Researcher: The target is the DNA mismatch repair protein MutT from Bacillales.

Target sequence: MKKWFGSAAICVNDNYEVLMVRAKESDTWEVPSGSIEEGETPEECCVREVREETGYTVEVKELLFVKTSVIEEVNVKAHYFLVEIVGESTGIEDPDEIIDEVDWKSLSEIVKHKLTYAEDEKILANIVKSQMLHG

Starting nanobody sequence: QVQLQESGGGVVGPGGSLRLACAFSGRTDSINQMAWFRQTPGEERDFVAAINLRYDLTSYGDFVEGRFTITRDNAKNTVNLQMNFLKPEDTADYYCAAGRARSITEEFDYWGQGTQVTVSS

Co-folded model of the target and the binder:
């Protein structure tokens, strides 16, 4: 069975909205994510994918967990990180132009939209609600 | 300044179950992850499971294959590992670890003394 290794970024702003992206020709939303490249750490992958897909420069604050799943006969292992915006990147393009839209979504908006990974809804709600209660 | 003490190890037959517990105390505001590792003599430690203390999000090693569950009991200040469908290859010393980790591969700052699990026919 083939293996896929990647990183995903959860970024929550001061309005308790989550940074999300939607691919071209898709009606589903997801957090910025992508595959780890040769010689790259999961943290470096996370920062790179956010920059490529959204234009934001972020700092990794915390590993949340490693999600494992089987998708179409592929063993997927994705590192989920909590990140903070520290500035916008310049000079990096999304060479594949896969992403159509970037948005900041509240929990109420997240539950109204289809997510690429349905299991992420509970994860996002957990994190946002925890930040509302604990700062 | 974090103290960890494992318990619940023992001897069980193949297919059996054990529940390990890790009691923690001290300055726990300095840690964000707790984990279980296992080791057999002469081998490197294998990652078993981890739990993020802030969000209760969990991670598992590949060999776990759905057989183990890590949980947290805030009332008892423990992190537990429920191990089901045990196999002889699960025989090892099991260690609890705690730290402020940015990835599963980072070193953990605090380690318990270990508890032995033996699976034999």

Modeller: Every structure and outcome here is a computed prediction, with no experimental measurement behind it.

Researcher: Numbering straight along each chain, the first candidate is Y55W/S59Y, in CDR2. Binder Tyr55 rests against target Leu64, Ile127 and Ser130 and makes a backbone hydrogen bond to Asn126. Binder Ser59 hydrogen-bonds to the target's Val66 backbone.

Modeller: It scores below the starting design, which remains the baseline. Binder Trp55 keeps the packing but bonds to target Glu62 instead of Asn126. Binder Tyr59 lies against target Phe65 and Val66 without serine's hydrogen bond. The added aromatic surface may not repay the lost bonds.

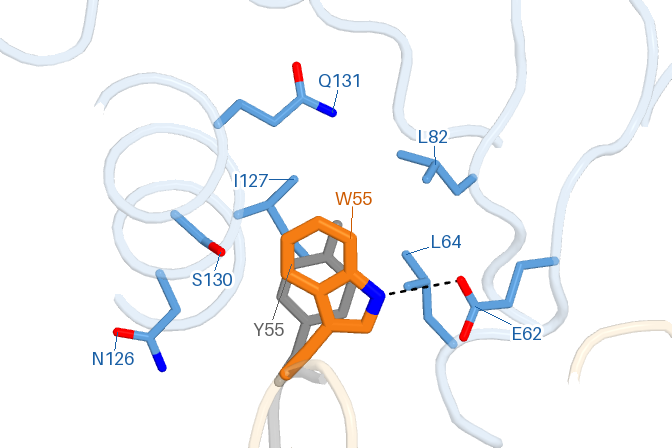
Y55W near target Glu62, Leu64, Ile127 and Ser130, with the old side chain gray, the new one orange and target residues blue. In every panel, a dashed line is a polar contact in that particular model; the description keeps to bonds found in a majority of the models.

Researcher: What about R54K/S59H? Binder Arg54 forms a salt bridge with target Glu62, and binder Ser59 has its bond to target Val66.

Modeller: This is predicted to weaken binding greatly. The lysine only grazes target Glu62 and Ser130, while the histidine meets Phe65 and Val66 without a hydrogen bond. Binder Asn52 and Tyr55 also lose their bonds, suggesting that CDR2 as a whole sits less well.

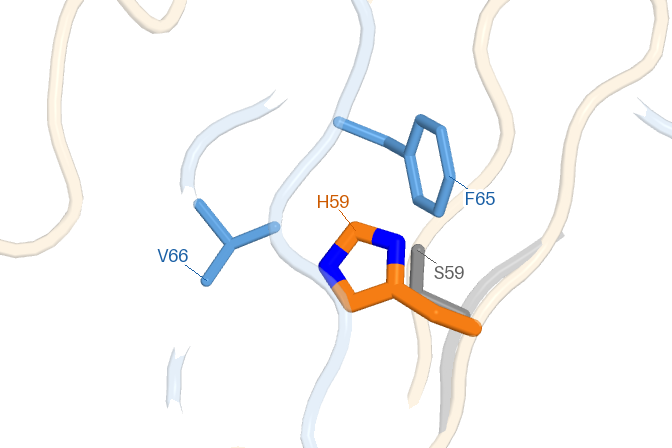
S59H beside target Phe65 and Val66, with the old binder laid onto the new pose.

Researcher: Take N32R/L57D. Binder Asn32, in CDR1, just reaches target Glu62, and binder Leu57 nestles against target Leu64, Phe65 and Ile123.

Modeller: The pair is computed to be highly unfavorable. No reliable pose emerges, so there are no new contacts to read. Putting a carboxylate into that hydrophobic patch is a plausible cause, though the arginine may contribute.

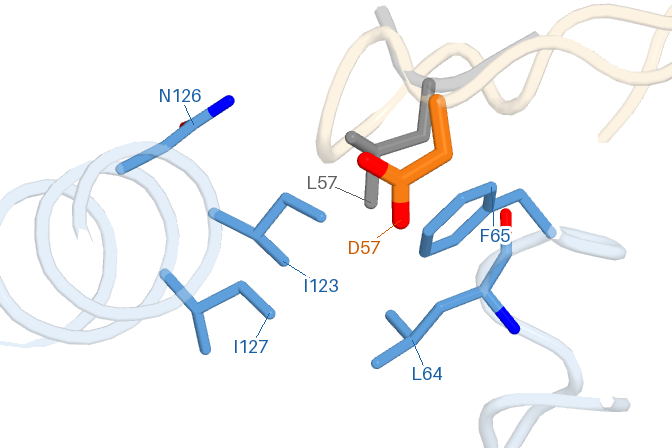
L57D near target Leu64, Phe65 and Ile123, with the variant laid onto the earlier design's pose.

Researcher: Y55M/L57A changes two binder residues that both lean on target Leu64, the tyrosine also covering Ile127 and the leucine Phe65 and Ile123. How does it fare?

Modeller: It underperforms badly in silico, and the binder's placement becomes uncertain. Methionine lacks the flat ring and alanine has little reach, so together they probably leave too much of the target's nonpolar surface uncovered.

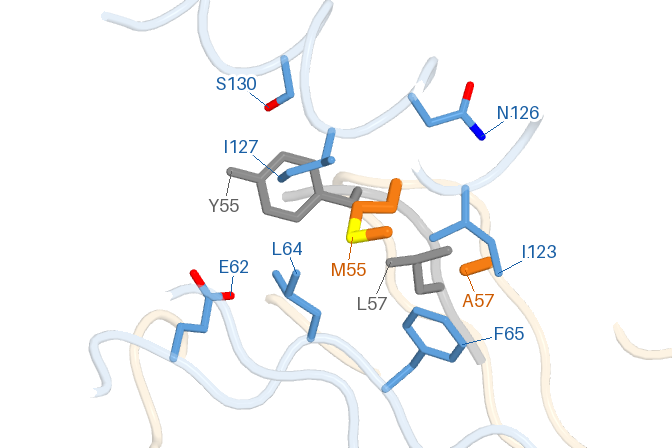
Y55M/L57A with target Leu64, Phe65, Ile123 and Ile127.

Researcher: And N52D/L57G? Binder Asn52 hydrogen-bonds to target Glu62 and the Leu63 backbone, while binder Leu57 occupies the hydrophobic patch.

Modeller: That scores far below the baseline, with no trustworthy pose. Aspartate could repel target Glu62, and glycine removes the leucine's packing while loosening the backbone. Either might be enough.

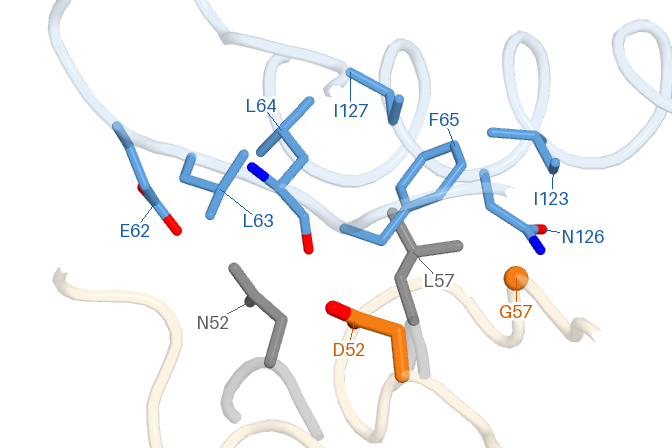
N52D/L57G with target Glu62, Leu63, Leu64 and Phe65.

Researcher: Next is D56N/I104T. Binder Asp56 has no consistent target contact, and binder Ile104, in CDR3, brushes target Leu63 and Val66.

Modeller: The swaps are predicted to be tolerated, scoring about level, and are not carried forward. Binder Asn56 still has no steady partner, and binder Thr104 skims target Glu43. Binder Leu57 gains packing with target Ile127, and binder Ser103 with target Glu43, but these additions apparently count for little.

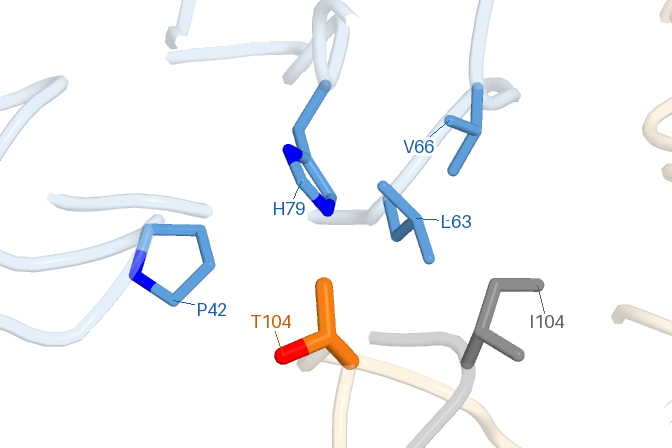
I104T near target Pro42, Leu63, Val66 and His79.

Researcher: What happens with Y55W/S103R? Binder Tyr55 sits on target Leu64, Ile127 and Ser130, and binder Ser103 makes only faint contact with target Leu63.

Modeller: It is predicted to be severely damaging. The tryptophan retains the packing and the backbone bond to target Asn126, adding a bond to Glu62, while the arginine hardly engages Leu63. These contacts do not explain the drop. Both candidates containing Y55W fall short, but neither isolates it.

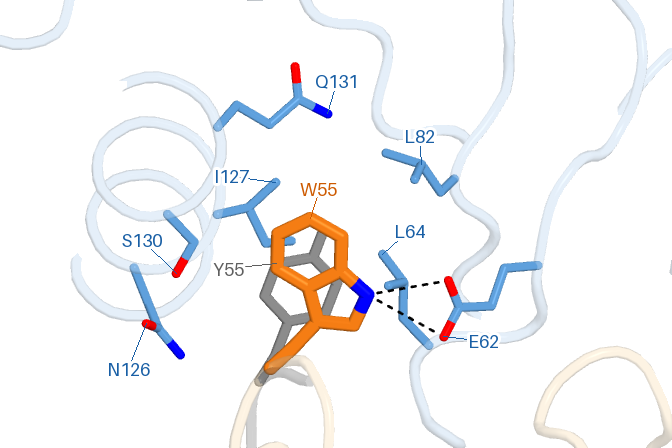
Y55W among target Glu62, Leu64, Asn126, Ile127 and Ser130.

Researcher: Consider R54M/I104M. Binder Arg54 has the salt bridge to target Glu62, and binder Ile104 lightly touches target Leu63 and Val66.

Modeller: It scores about the same as the baseline, which stays. Binder Met54 merely grazes target Ser130 and His134, but binder Met104 settles onto target Leu63 and Val66. Binder Arg102 gains a bond to the target's Val60 backbone as binder Asn52 loses its bond to Leu63. Gains may offset losses, and the salt bridge appears dispensable here.

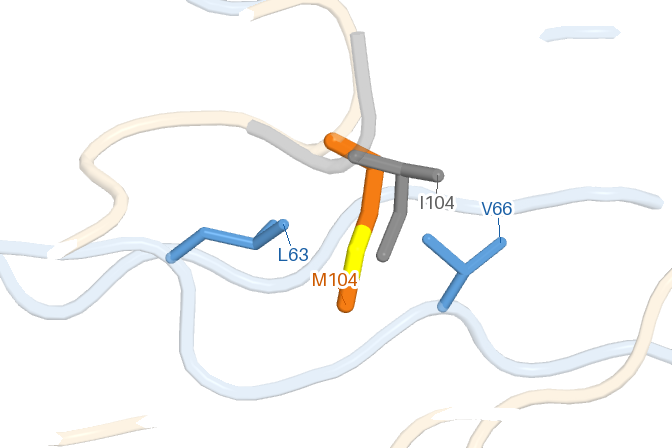
I104M beside target Leu63 and Val66.

Researcher: How about N52Y/T58E? Binder Asn52 bonds to target Glu62 and Leu63, and binder Thr58 sits at the fringe of target Phe65 and Val66.

Modeller: Binding is predicted to weaken sharply, and no dependable pose results. Tyrosine may be too long for the asparagine's space, or glutamate may be unwelcome beside nonpolar residues. The two effects cannot be separated.

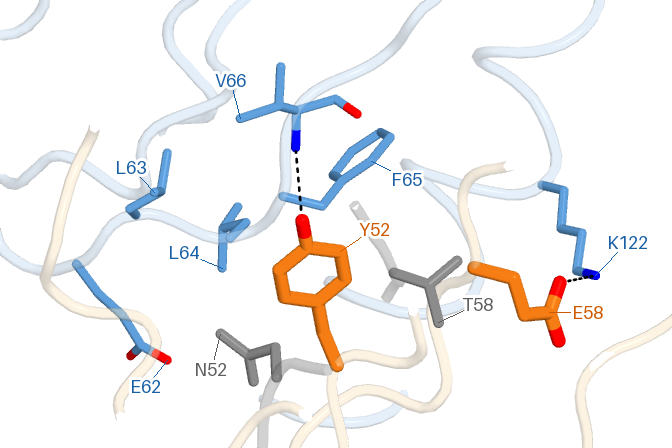
N52Y/T58E with target Glu62, Leu63, Phe65 and Val66.

Researcher: N52H/E107D replaces that same hydrogen-bonding asparagine, along with binder Glu107, a CDR3 residue without a steady target contact. What is the result?

Modeller: It outperforms the baseline in silico and takes its place. Binder His52 keeps a bond to target Glu62 and adds packing against Leu64, while binder Asp107 stays unengaged. Binder Arg54 trades its salt bridge for hydrogen bonds to the side chain and backbone of target Ser130, and binder Leu57 reaches target Ile127. A compact ring that both bonds and packs is the likely benefit, although E107D could play a part.

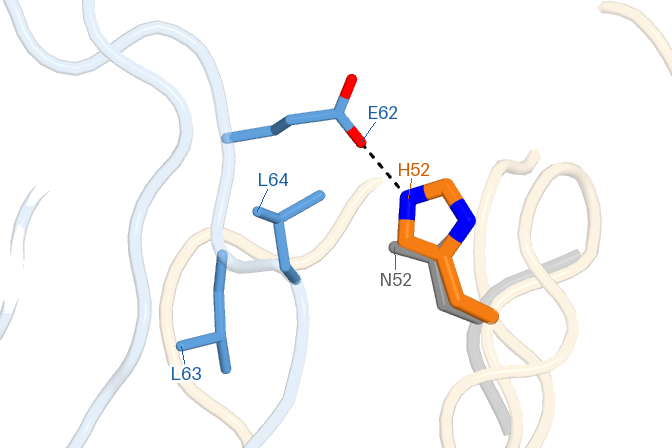
N52H beside target Glu62, Leu63 and Leu64.

Researcher: On that baseline comes S59K/R102Y. Binder Ser59 touches target Val66 and bonds to its backbone, and binder Arg102 now bonds to the target's Val60 backbone.

Modeller: This candidate is computed to be strongly unfavorable, and the binder cannot be placed with confidence. Both bonds are presumably at risk. Every candidate replacing Ser59 with something larger has scored lower, which hints that a small polar residue fits best, though another swap is always present.

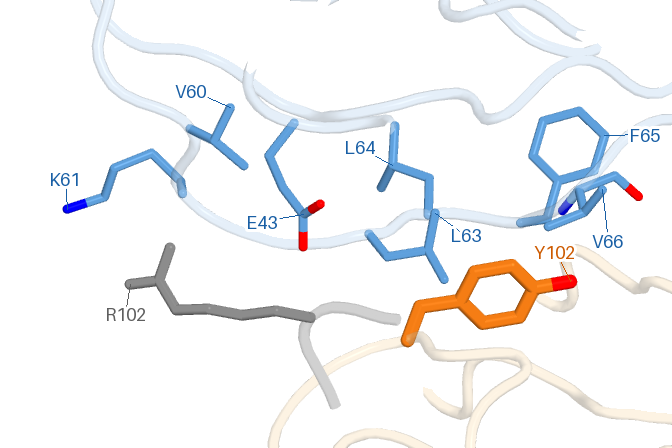
R102Y near target Glu43, Val60 and Leu63, with the variant laid onto the earlier design's pose.

Researcher: What of N32Q/T58I? In this baseline binder Asn32 hydrogen-bonds to target Glu62, while binder Thr58 only skirts target Phe65 and Val66.

Modeller: It underperforms in silico. The glutamine is barely in contact with target Glu62, and the isoleucine gains nothing over threonine. Binder Tyr55 and Arg102 lose their bonds to target Asn126 and Val60, respectively. Glutamine's extra length may put its amide out of position.

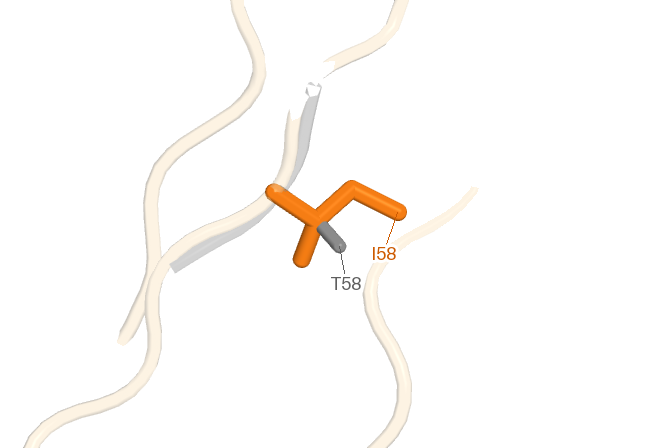
T58I, with no target residue close enough to be drawn.

Researcher: Then Q33N/G99L. Binder Gln33, in CDR1, hydrogen-bonds to the target's Leu63 backbone, and binder Gly99 has no lasting target contact.

Modeller: The pair is predicted to weaken binding. The shorter asparagine only brushes target Leu63 and Leu64, and the leucine finds no partner. Binder Ser103 gains a backbone bond with target Leu63, and binder Ile104 meets target Glu43 and Val60. However, binder Arg54 loses its bond to the target's Ser130 backbone, binder Ser59 its packing, and binder Asp62 its salt bridge with target Lys77. CDR3 may be gaining at the expense of the rest.

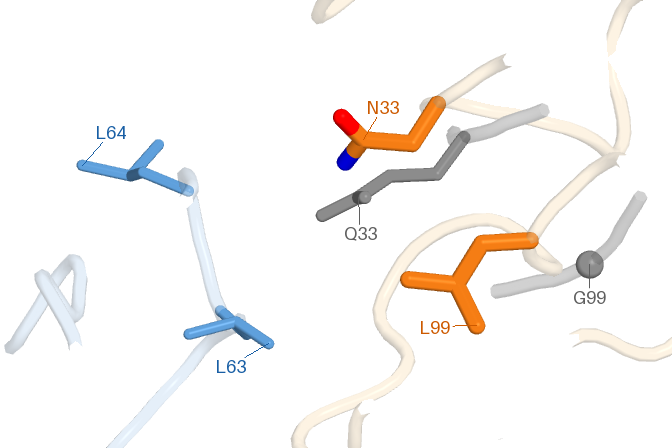
Q33N/G99L with target Leu63 and Leu64.

Researcher: How does I104T/T105M do? Binder Ile104 now rests on target Leu63 and Val66, and binder Thr105 makes no stable contact.

Modeller: It is predicted to be advantageous and becomes the baseline. Binder Thr104 scarcely meets target Leu63, but binder Met105 lies against target Leu63 and Phe65. Binder Ala101 gains packing and a backbone-to-backbone bond with target Leu63, and binder Gln33 bonds to the target's Leu64 backbone. Since I104T was earlier part of a neutral pair, methionine's flexible, nonpolar reach is the likelier cause, though it is not tested alone.

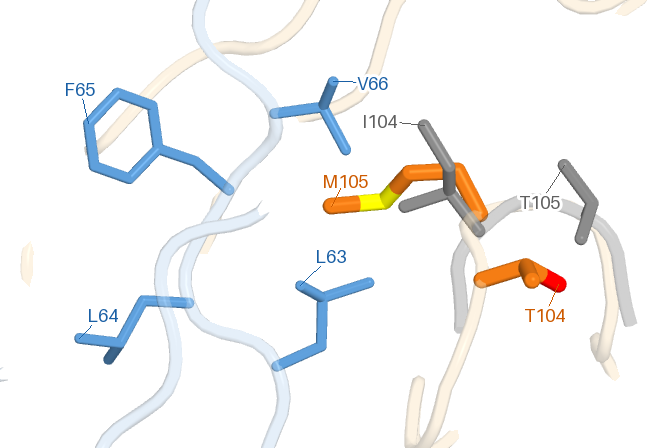
I104T/T105M with target Leu63, Leu64, Phe65 and Val66.

Researcher: And R54K/R102G? Binder Arg54 hydrogen-bonds to target Ser130, while binder Arg102 now loosely borders target Glu43, Val60, Glu62, Leu63 and Phe81.

Modeller: That scores below the baseline. The lysine lies against target His134 without the Ser130 bonds, and the glycine has only marginal contact with Glu43 and Leu63. Lysine keeps the charge but lacks arginine's spread of hydrogen-bond donors, and glycine may make CDR3 too flexible.

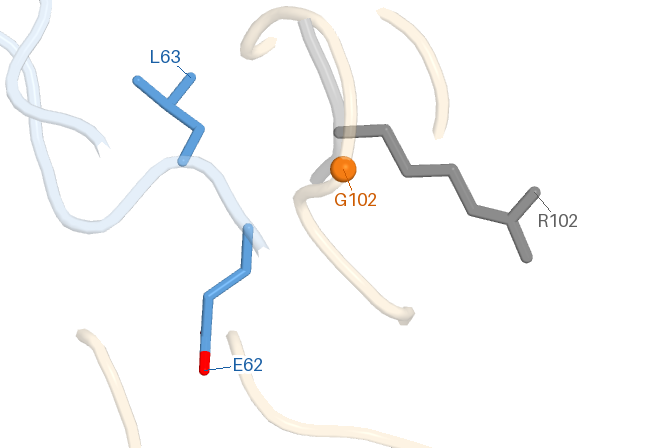
R102G beside target Glu62 and Leu63.

Researcher: Take A101L/T104L. Binder Ala101 packs against target Leu63 and pairs with its backbone, while binder Thr104 just grazes that residue.

Modeller: This is computed to be unfavorable. Binder Leu101 keeps the backbone bond but not the packing. Binder Leu104 covers target Leu63 and Val66, while binder Met105 loses its hold on target Leu63 and Phe65. The larger side chains may be competing for one small surface.

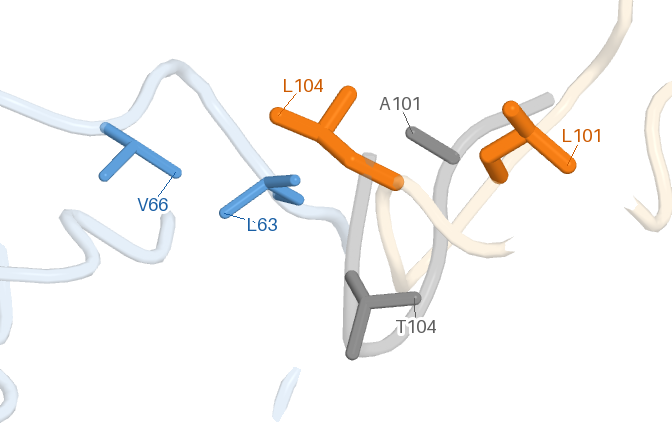
A101L/T104L with target Leu63 and Val66.

Researcher: What about N32S/S103K? Binder Asn32 bonds to target Glu62, and binder Ser103 lightly contacts target Pro42, Glu43, Leu63, His79 and Phe81.

Modeller: It is predicted to strengthen binding, and both swaps are kept. Binder Ser32 preserves the bond to target Glu62, while binder Lys103 forms a salt bridge with target Glu43 and lies along Val60. Binder His52 and Ala101 gain packing with target Glu62, and binder Arg54 with target Gln131. In exchange, binder Ala101 lets go of target Leu63, and binder Gln33 of the target's Leu64 backbone. The salt bridge is a plausible cause, but charge alone seems insufficient, since arginine here formed none in an earlier background.

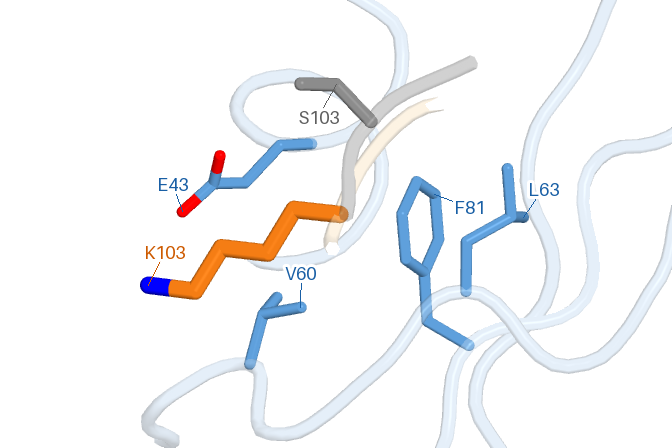
S103K among target Glu43, Val60, Leu63 and Phe81.

Researcher: Which design is best overall?

Modeller: The one carrying N32S/N52H/S103K/I104T/T105M/E107D. It scores far above the start, and its interface is predicted with confidence.

Its sequence is: QVQLQESGGGVVGPGGSLRLACAFSGRTDSISQMAWFRQTPGEERDFVAAIHLRYDLTSYGDFVEGRFTITRDNAKNTVNLQMNFLKPEDTADYYCAAGRARKTMEDFDYWGQGTQVTVSS

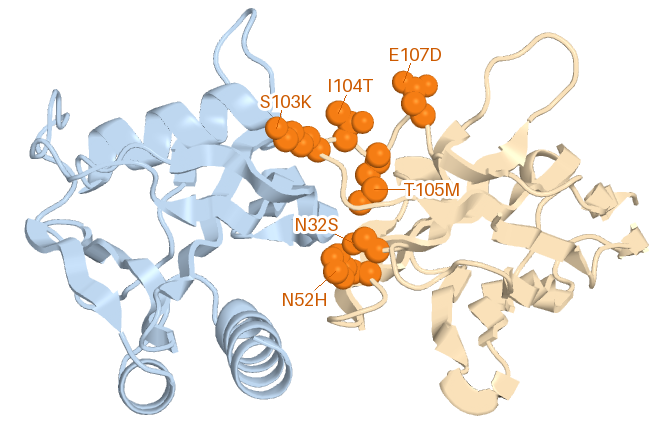
The whole final complex, with the target pale blue, the binder pale orange and side chains that differ from the start as orange spheres.

Researcher: So what does this target want from a binder?

Modeller: The predictions favor hydrogen bonds along the target strand from Glu62 to Val66, with nonpolar cover beside them. Target Glu62 suits a short polar residue at binder position 32 and histidine at 52. The strand's backbone takes bonds from binder Gln33, the small Ser59 and the backbone of Arg102.

For packing, they favor binder Tyr55 and Leu57 over the patch formed by target Leu64, Phe65, Ile123 and Ile127, and binder Met105, with modest neighbors at 101 and 104, on target Leu63. At the edges, binder Arg54 bonds to target Ser130, and binder Lys103 pairs with target Glu43.

Because the swaps come in pairs, individual blame is an inference. With that caution, the predictions argue against shrinking or charging binder position 57, enlarging 59, lengthening 32 or shortening 33, and against aspartate or tyrosine at 52, lysine at 54, tryptophan at 55 and bulky residues that crowd Met105.